A minibinder against a bacterial FAD-binding FR-type domain-containing protein

A surface that mixes positive charge with exposed nonpolar groups poses a double problem: a binder must cover the nonpolar patch while leaving the surrounding arginines and lysines with water or polar partners. Such a site occurs on the target here, a bacterial FAD-binding FR-type domain-containing protein, which is paired with a 77-residue minibinder. All structures and outcomes below are predictions, and none rests on a binding measurement.

Target sequence: MRMTDPSDQPWTRRFRGHRVLQVVGACNVTPLMRRVTLGGPEVVGIPDGSIIKLIIPPAGVRDDCWPLRGPRGEAIWPPEERRPAIRTYTVQHLDRARGELDVDFVRHGRHGVASSWAERAQPGDPIGIGGPFPLGIGAADWYLFAGDHTALPAITRALEELPADARGHAFIEVPDRAEEQGLAAPPGVEVTWLHLDGTVPGASRALIDAARSVAWPKSGAPFVWVGAESRTARAIKAYVRDERGLDRRRFLIIGYWKSGMSEGEYADAHDHDRGEDYHAVADERNGHDHAHEAAEHGQPDR

Starting binder sequence: ELSPEEEKKIEEEEIKEYVKQMALALAEMYARLLEKVAEEYADDLEKAAEKQAELIEIYEDNLTLLVENEEAAYRAH

Here is the predicted structure of the unmutated complex.
């Protein structure tokens, strides 16, 4: 019997095991949230998980853009002009019976690579998928979620995954009431929507104040999950870690974006690092593993 | 107010800690997936091993992707 399944699968030949899906369709589920549905034969066998890397080809590029795995395991990156962008997103829904995977994109006026791709997505357009990865929510008796519009899909997935007897609170900041969505949360988890109502995203302290206002349980293990603007996330992290004294295993707090940068500006600011990662993986992978180990043992204090 | 250099250092430390937390969570996720395969194919050891080998390969690729992309992207921006 030919053991063709792993070696003949398209993703086993791609570096990092990336899969390539195709757009089935797209719609706006709220005025500012666009849902793109992905499908295709490579959806088969995608493991359960909530976080993915979108591997987004440059405009007008439909193939010859996926990194490949060389005969010695090395990365073979495409030429720079065909090199895809990589962005972290949430699996909004995976329908295995239909072979479809939904990803939700915040619609904003900035020229972000992912949001622009989602706006122009047409049936048949290809996109790469890395992952999936877990949300990283630890087991707990009480949960605190705080997030802005960019984290709404992740919080939606988190609430759906909680035990039916979970307790806690989710604070979700969106531009206005039209952006609220029905969420499937356990009855013991209260959901509070915060509205920007014209305030510039990232300028409001509403998430910080909300997180600080919650009544902590007298007993039971807590877990705090935050996805928000970098400074907001850091402020909540300082509160949770330094004032509430939570152990680092009791929270996962993520800066999803930084005020003053569009998605495109953010990508441009880190393009050098990402570009060097693409090229470094191709050229320096064999030699750079030692530097990576040194970083794992902690950095010199700065 | 932190200087730009102090902010960058803090962001680098935050990314490193995030990557460690997510790497552990990823390992737990795949450990559970491997257990499910063993249960589902308890009567077919060869098929269970084949499915588990596929999962391990995916896990290893995702772990590498997690480390490289999160460090490079500065997920806090």
């Amino acid at each position: 019997m030919r053991m063709t399944d792993p070696s003949d699968q398209p993703w086993t030949r791609r570096f990092r095991g990336h899969r390539v899906l195709q757009v089935v369709g797209a719609c706006n589920v709220t005025p500012l949230m666009r849902r793109v549905t992905l499908g295709g034969p490579e959806v088969v066998g995608i493991p359960d998980g909530s976080i993915i890397k979108l591997i987004i080809p440059p405009a007008g590029v439909r193939d010859d853009c996926w990194p490949l795995r060389g005969p010695r395991g090395e990365a073979i990156w495409p030429p720079e002009e065909r090199r895809p962008a990589i962005r972290t997103y949430t699996v909004q829904h995976l329908d295995r019976a239909r072979g479809e995977l939904d990803v939700d994109f915040v619609r904003h006026g900035r020229h972000g690579v992912a949001s622009s791709w989602a706006e122009r997505a047409q049936p048949g357009d290809p996109i790469g998928i890395g992952g999936p990865f877990p949300l990283g929510i630890g087991a707990a008796d009480w949960y605190l979620f705080a997030g802005d519009h960019t984290a709404l899909p992740a919080i939606t997935r988190a609430l759906e995954e909680l035990p039916a007897d979970a307790r806690g609170h989710a604070f979700i900041e969106v531009p206005d009431r039209a952006e609220e969505q029905g969420l499937a949360a356990p009855p013991g988890v209260e959901v509070t929507w915060l509205h920007l109502d014209g305030t510039v995203p990232g300028a409001s302290r509403a998430l910080i104040d909300a997180a600080r206002s919650v009544a902590w349980p007298k007993s039971g293990a807590p877990f705090v999950w935050v996805g928000a603007e970098s400074r907001t996330a850091r402020a909540i992290k300082a509160y949770v870690r330094d004032e509430r004294g939570l152990d680092r295993r009791r929270f996962l707090i993520i800066g999803y974006w930084k005020s003053g940068m569009s998605e495109g500006e953010y990508a441009d600011a880190h393009d050098h690092d990402r570009g060097e990662d693409y090229h470094a993986v191709a050229d320096e992978r064999n030699g750079h593993d030692h530097a990576h180990e040194a970083a794992e043992h902690g950095q010199p204090d700065r | 107010e932190l200087s730009p250099e102090e902010e960058k250092k803090i962001e680098e430390e935050e990314i490193k800690e995030y990557v460690k937390q997510m790497a552990l969570a990823l390992a737990e996720m795949y450990a559970r997936l491997l257990e499910k395969v063993a249960e589902e194919y308890a009567d077919d050891l060869e098929k269970a091993a084949e499915k588990q080998a596929e999962l391990i390969e995916i896990y290893e690729d995702n772990l590498t992707l997690l480390v490289e992309n999160e460090e490079a992207a500065y997920r806090a921006h």

In the starting model, Met22, Ala25, Leu26 and Met29 of binder helix 1 cover the target loop around Phe133 and Pro134, while glutamates earlier in the helix pair with target Arg234, Arg248 and Lys258. Binder helix 2 adds Asn62 and Leu65 against the same loop. Each trial mutates the working design, meaning the best so far, and is compared with it.

Trial 1. Ala76 to Leu likely gives a far poorer binder than the working design. Ala76 lies in the binder's C-terminal loop and has no persistent contact with the target. The leucine variant cannot be placed reliably on the target, so the contacts do not explain the loss. Ala76 stays.

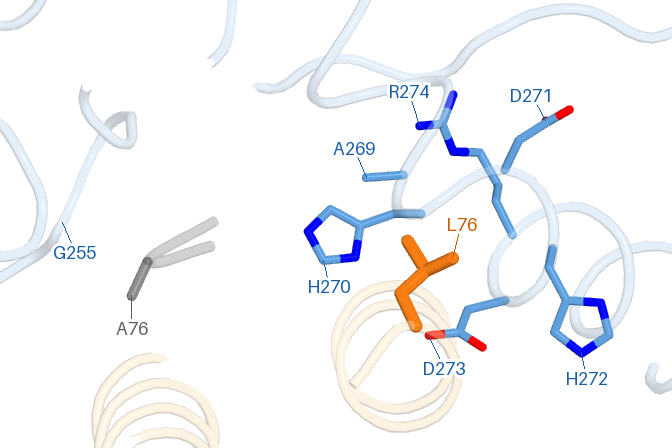
Ala76 to Leu, laid onto the earlier pose near target Gly255, His270 and His272, with the old side chain gray, the new one orange and target residues blue. Here and below, any dashes link polar atoms that lie close in one sampled model; a bond that most other predictions lack is treated as absent in the text.

Trial 2. Glu7 to Trp with Tyr30 to Trp is predicted to be strongly affinity-reducing. In binder helix 1, Glu7 forms a salt bridge with target Lys258, and Tyr30 grazes target Pro47 and Pro132. The variant has no dependable pose. Losing a charge pair and accommodating bulky indole rings could each be costly, but their effects cannot be separated. Neither mutation is kept.

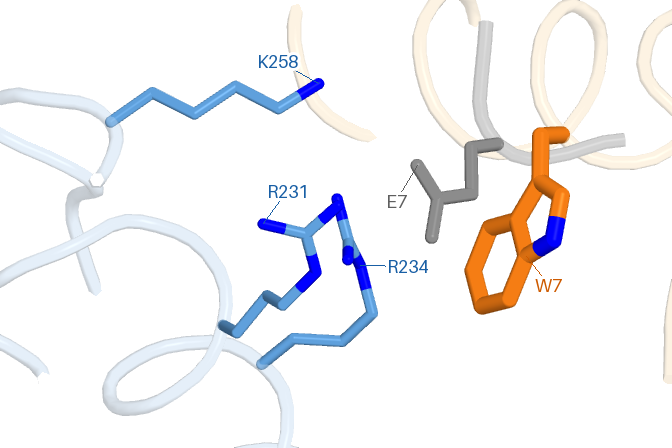
Glu7 to Trp, laid onto the earlier pose beside target Arg231, Arg234 and Lys258.

Trial 3. Introducing Lys20 to Glu greatly raises the predicted affinity. Lys20, in helix 1, has no regular partner, and Glu20 only brushes target Arg248. The binder shifts, however, bringing its Leu33 against target Pro47 and its Glu57 and Glu60 into salt bridges with target Arg13 and Arg69, respectively. An acid may suit this basic neighborhood, but the gain could owe more to the overall repositioning than to the light local contact. Glu20 joins the working design.

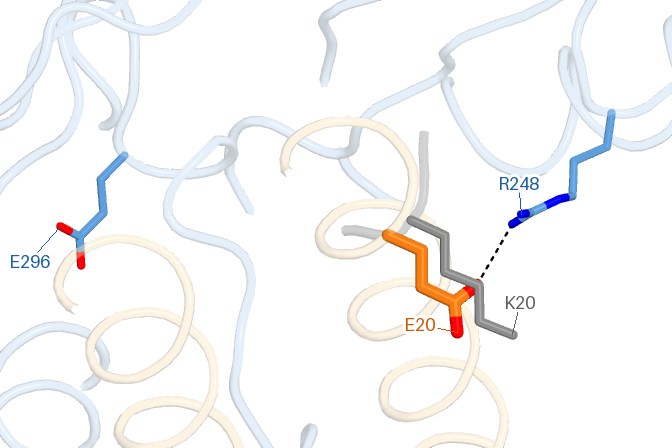
Lys20 to Glu, with target Arg248 and Glu296.

Trial 4. The Gln21 to His variant is predicted to bind the target better. Gln21, in helix 1, hydrogen-bonds to the backbone of target Phe251. His21 bonds instead to the backbone of target Gly136 and rests against Gly136, Phe223 and Leu252. The imidazole offers both a polar group and a flat packing face, which may outweigh the loss of contact between binder Met22 and target Pro134 as the pose adjusts. His21 is carried forward.

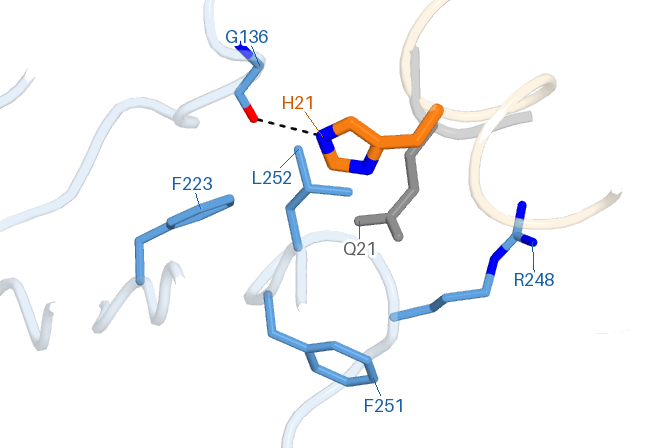
Gln21 to His, with target Gly136, Phe223, Phe251 and Leu252.

Trial 5. Glu70 to Pro with Arg75 to Phe likely gives a better binder than the working design. Both sit in the C-terminal loop. Pro70 gives up the glutamate's salt bridge to target Lys53 and finds no lasting partner, whereas Phe75 lies against target Arg87, where Arg75 had no stable contact. In the shifted pose, binder Asn69 now bonds to Lys53 through its backbone, and the backbone of binder Glu71 gains a hydrogen bond to target Thr88. Proline may restrain the loop, and phenylalanine may add packing while removing a like charge, but neither can be credited alone. Both are retained.

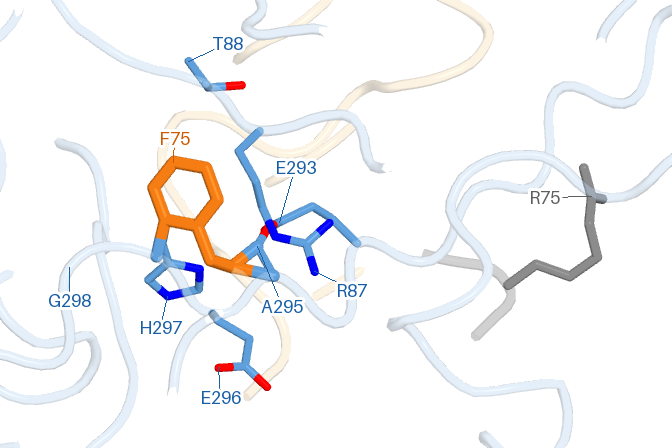
Arg75 to Phe, with the old binder laid onto the new pose near target Arg87 and Thr88.

Trial 6. Glu71 to Pro is predicted to be affinity-neutral. The backbone of Glu71 hydrogen-bonds to target Lys53 and Thr88. Proline, which lacks an amide hydrogen, only skims these residues and target Glu293 in an altered pose. The bonds appear dispensable, or added rigidity may offset their loss. The working design keeps Glu71.

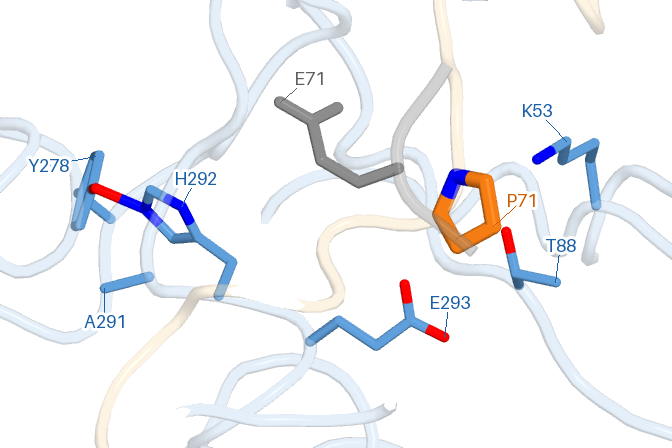
Glu71 to Pro, with target Lys53, Thr88 and Glu293.

Trial 7. Introducing Glu71 to Ala leaves the predicted affinity about the same. Alanine preserves the backbone bond to target Thr88, though not that to Lys53. As the binder moves, its Ile15 meets target His270 and its Glu57 loses the salt bridge to target Arg13. Together with the proline result, this suggests that the carboxylate at position 71 contributes little. The mutation is not adopted.

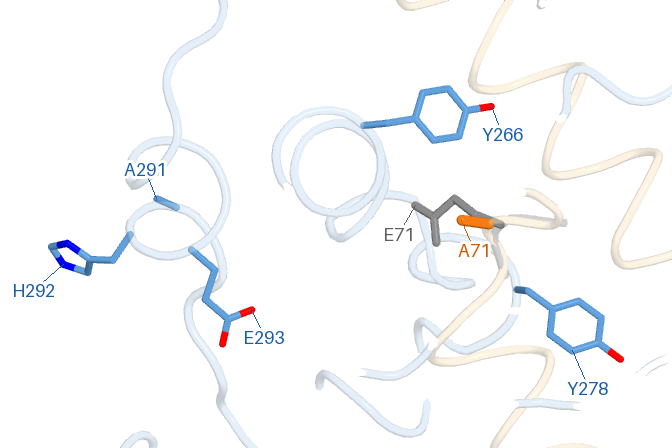
Glu71 to Ala, with target Tyr266, Tyr278 and Glu293.

Trial 8. The Ala73 to His variant is expected to bind about as well as the working design. In the binder loop, Ala73 sits against target Tyr256, whereas His73 makes a main-chain hydrogen bond with the backbone of target Glu276. The pose changes, and binder Glu71 loses its bond to target Thr88. The exchange appears roughly even, and Ala73 remains.

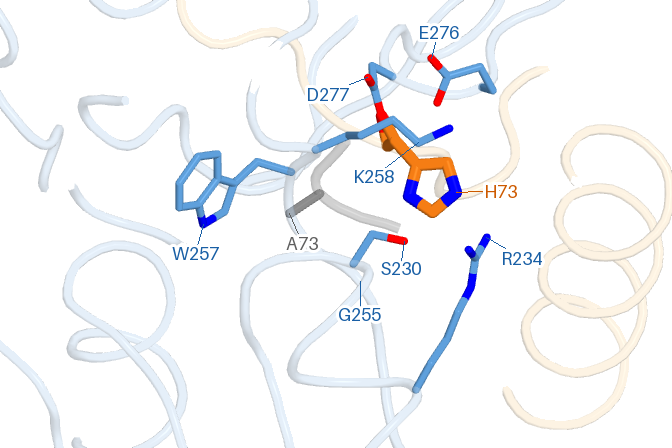
Ala73 to His, with the old binder laid onto the new pose near target Trp257, Lys258 and Glu276.

Trial 9. Ala72 to Ser likely leaves the binder on par with the working design. Ala72 makes only glancing contact with target Thr88 and Ile254, while serine, with its added hydroxyl, hydrogen-bonds to target Lys53. The binder resettles with its His77 against target Tyr89 and Thr150, but the bond from its Glu71 to Thr88 is again lost. These loop changes may cancel, and the serine is not kept.

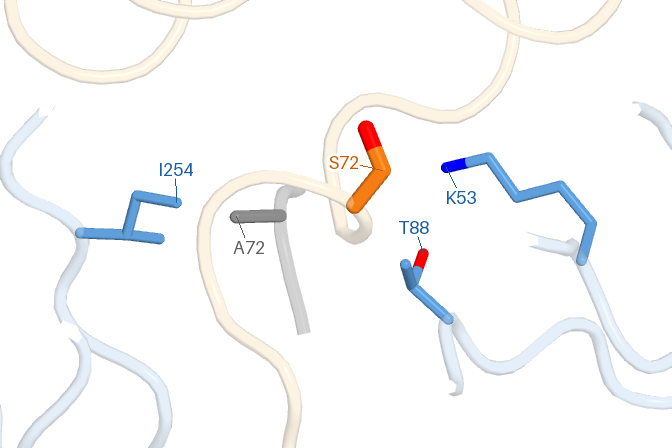
Ala72 to Ser, with target Lys53, Thr88 and Ile254.

Trial 10. His77 to Asn is computed to be affinity-neutral. The binder's last residue moves from target His297 to target Trp257, and in the new pose binder Glu57 no longer packs against target Arg69. A chain end that changes partners at so little cost is probably not an anchor. His77 stays.

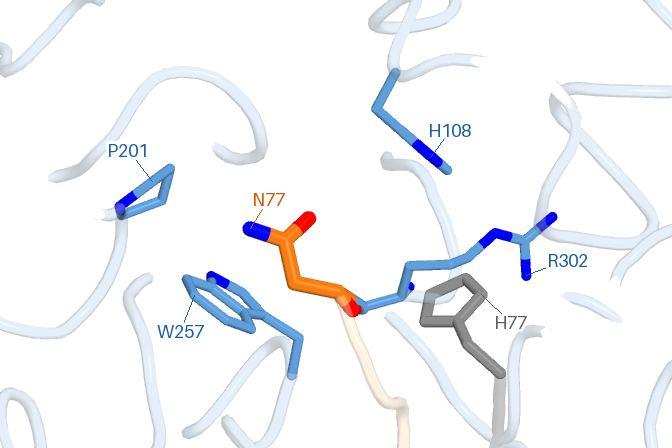
His77 to Asn, with the old binder laid onto the new pose near target His108 and Trp257.

Trial 11. Introducing Asn62 to Leu roughly preserves the modelled affinity. Asn62, in helix 2, hydrogen-bonds to the backbone of target Gly131 and lies against Gly131 and Phe133. The leucine side chain cannot form that bond, but it keeps the packing and reaches target Gly17, against which binder Asp61 now also packs. Added nonpolar contact plausibly compensates for the polar one. The working design retains Asn62.

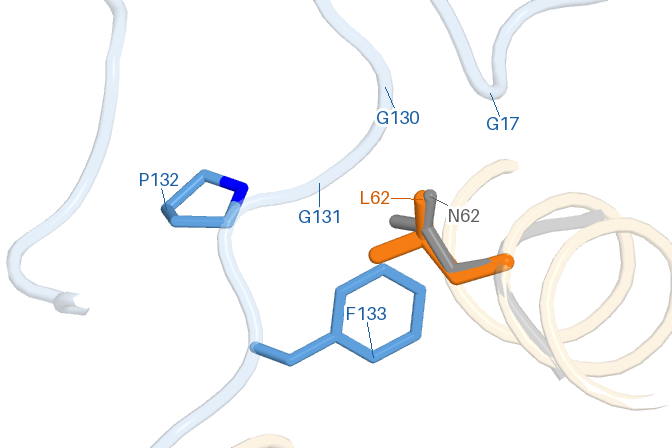
Asn62 to Leu, with target Gly17, Gly131 and Phe133.

Trial 12. The Ala76 to Trp variant is predicted to bind about as well as the working design. Ala76 by now rests on target Ala295, and the indole reaches target Thr150 and Trp257 instead. Because so large a residue is tolerated, bulk alone is an unlikely explanation for the leucine result in trial 1, which arose in a different binder background. Trp76 is not carried forward.

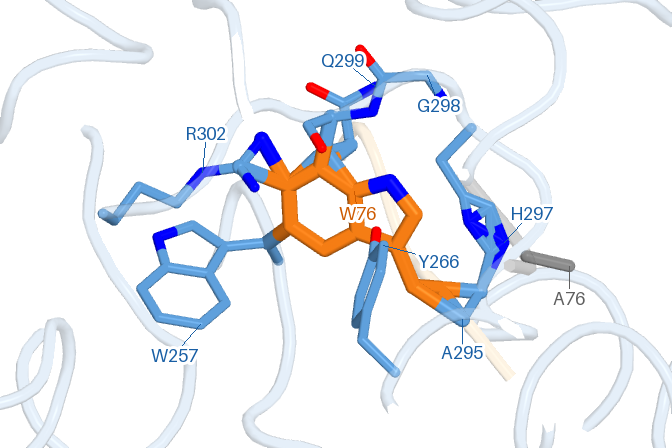
Ala76 to Trp, with target Trp257, Tyr266 and Ala295.

Trial 13. Glu71 to Pro with His77 to Asn likely yields a binder on par with the working design. The backbone bonds from position 71 to target Lys53 and Thr88 fade to light contact, and Asn77 leaves target His297 to graze Tyr89, His108 and Ala114. With the accompanying shift, binder Ile10 meets target Arg234, binder Tyr18 meets target Leu252, and the backbones of binder Ala73 and target Trp257 hydrogen-bond. Binder Glu57 loses its pairing with target Arg13. The mutations appear neutral together as they do singly, and neither is adopted.

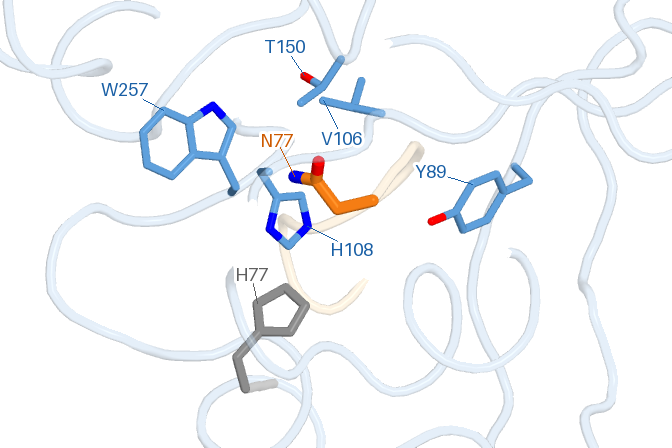
His77 to Asn, with the old binder laid onto the new pose near target Tyr89, His108 and Trp257.

Trial 14. Glu20 to Arg with Leu33 to Met is predicted to be affinity-neutral. In the working design, Glu20 has come to form a salt bridge with target Arg248, whereas Arg20 finds no consistent partner in a shifted pose. Farther along helix 1, Met33 covers target Pro47 as leucine does. The tolerance of a positive residue at position 20 cautions against explaining trial 3 by charge alone, although methionine or the intervening mutations could mask a cost. Glu20 and Leu33 remain.

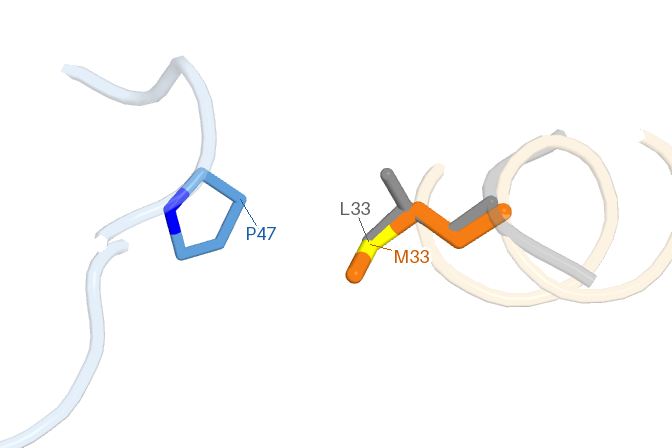
Leu33 to Met, with target Pro47.

Trial 15. Introducing Phe75 to Asp keeps the predicted affinity at about the same level. The loop gives up its ring contact with target Arg87. Aspartate instead hydrogen-bonds to target His108 and Ser115 and to the backbone of Val113, Ala114 and Ser115, while nestling against Gly112 and Ala114. Elsewhere, packing is lost between binder Met22 and target Leu135 and between binder Glu57 and target Arg69, as is the bond from binder Asp61 to the backbone of target Gly17. These losses, with the cost of stripping water from a carboxylate, may balance the new bonds. Phe75 stays.

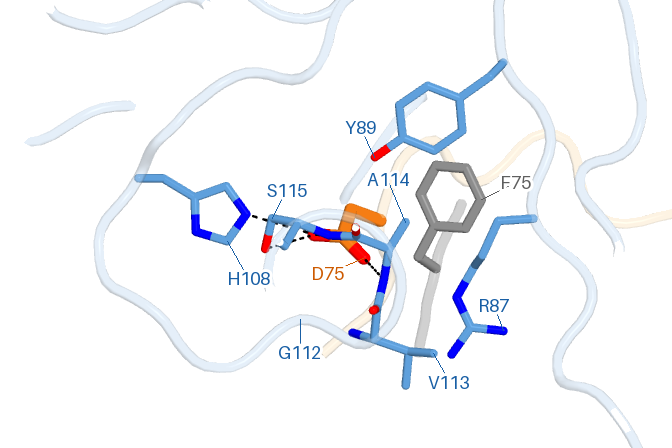
Phe75 to Asp, with target Arg87, His108 and Gly112 through Ser115.

The best design overall is that of trial 5, which carries Lys20 to Glu, Gln21 to His, Glu70 to Pro and Arg75 to Phe. It is predicted to bind far better than the start, and its interface is modelled with confidence.

Final binder sequence: ELSPEEEKKIEEEEIKEYVEHMALALAEMYARLLEKVAEEYADDLEKAAEKQAELIEIYEDNLTLLVENPEAAYFAH

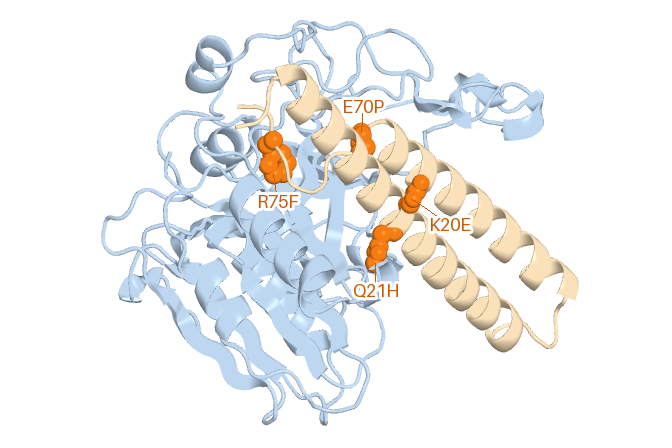
The whole final complex, with the target pale blue, the binder pale orange and the side chains that differ from the start as orange spheres.

For this target, the predictions favor a nonpolar center flanked by acids. Binder Met22, Ala25, Leu26, Met29 and Leu66 cover target Phe133 through Leu135. On one flank, binder Glu7, Glu11, Glu14, Glu17 and Glu20 meet target Arg234, Lys237, Arg248 and Lys258; on the other, binder Glu57, Glu60 and Asp61 gather around target Arg69. Most of these roles are inferred from the modelled contacts alone. Single mutations support glutamate over lysine at binder position 20 and histidine, which both bonds and packs, at position 21, while position 62 accepts asparagine or leucine.

In the binder's C-terminal loop, the predictions favor Pro70 and Phe75 taken together, with aspartate serving about as well at 75. Once that pair is present, the substitutions tried at 71, 72, 73, 76 and 77 rearrange contacts without a clear gain. The changes to avoid, at least in the starting background, are leucine at 76 and the paired tryptophans at 7 and 30.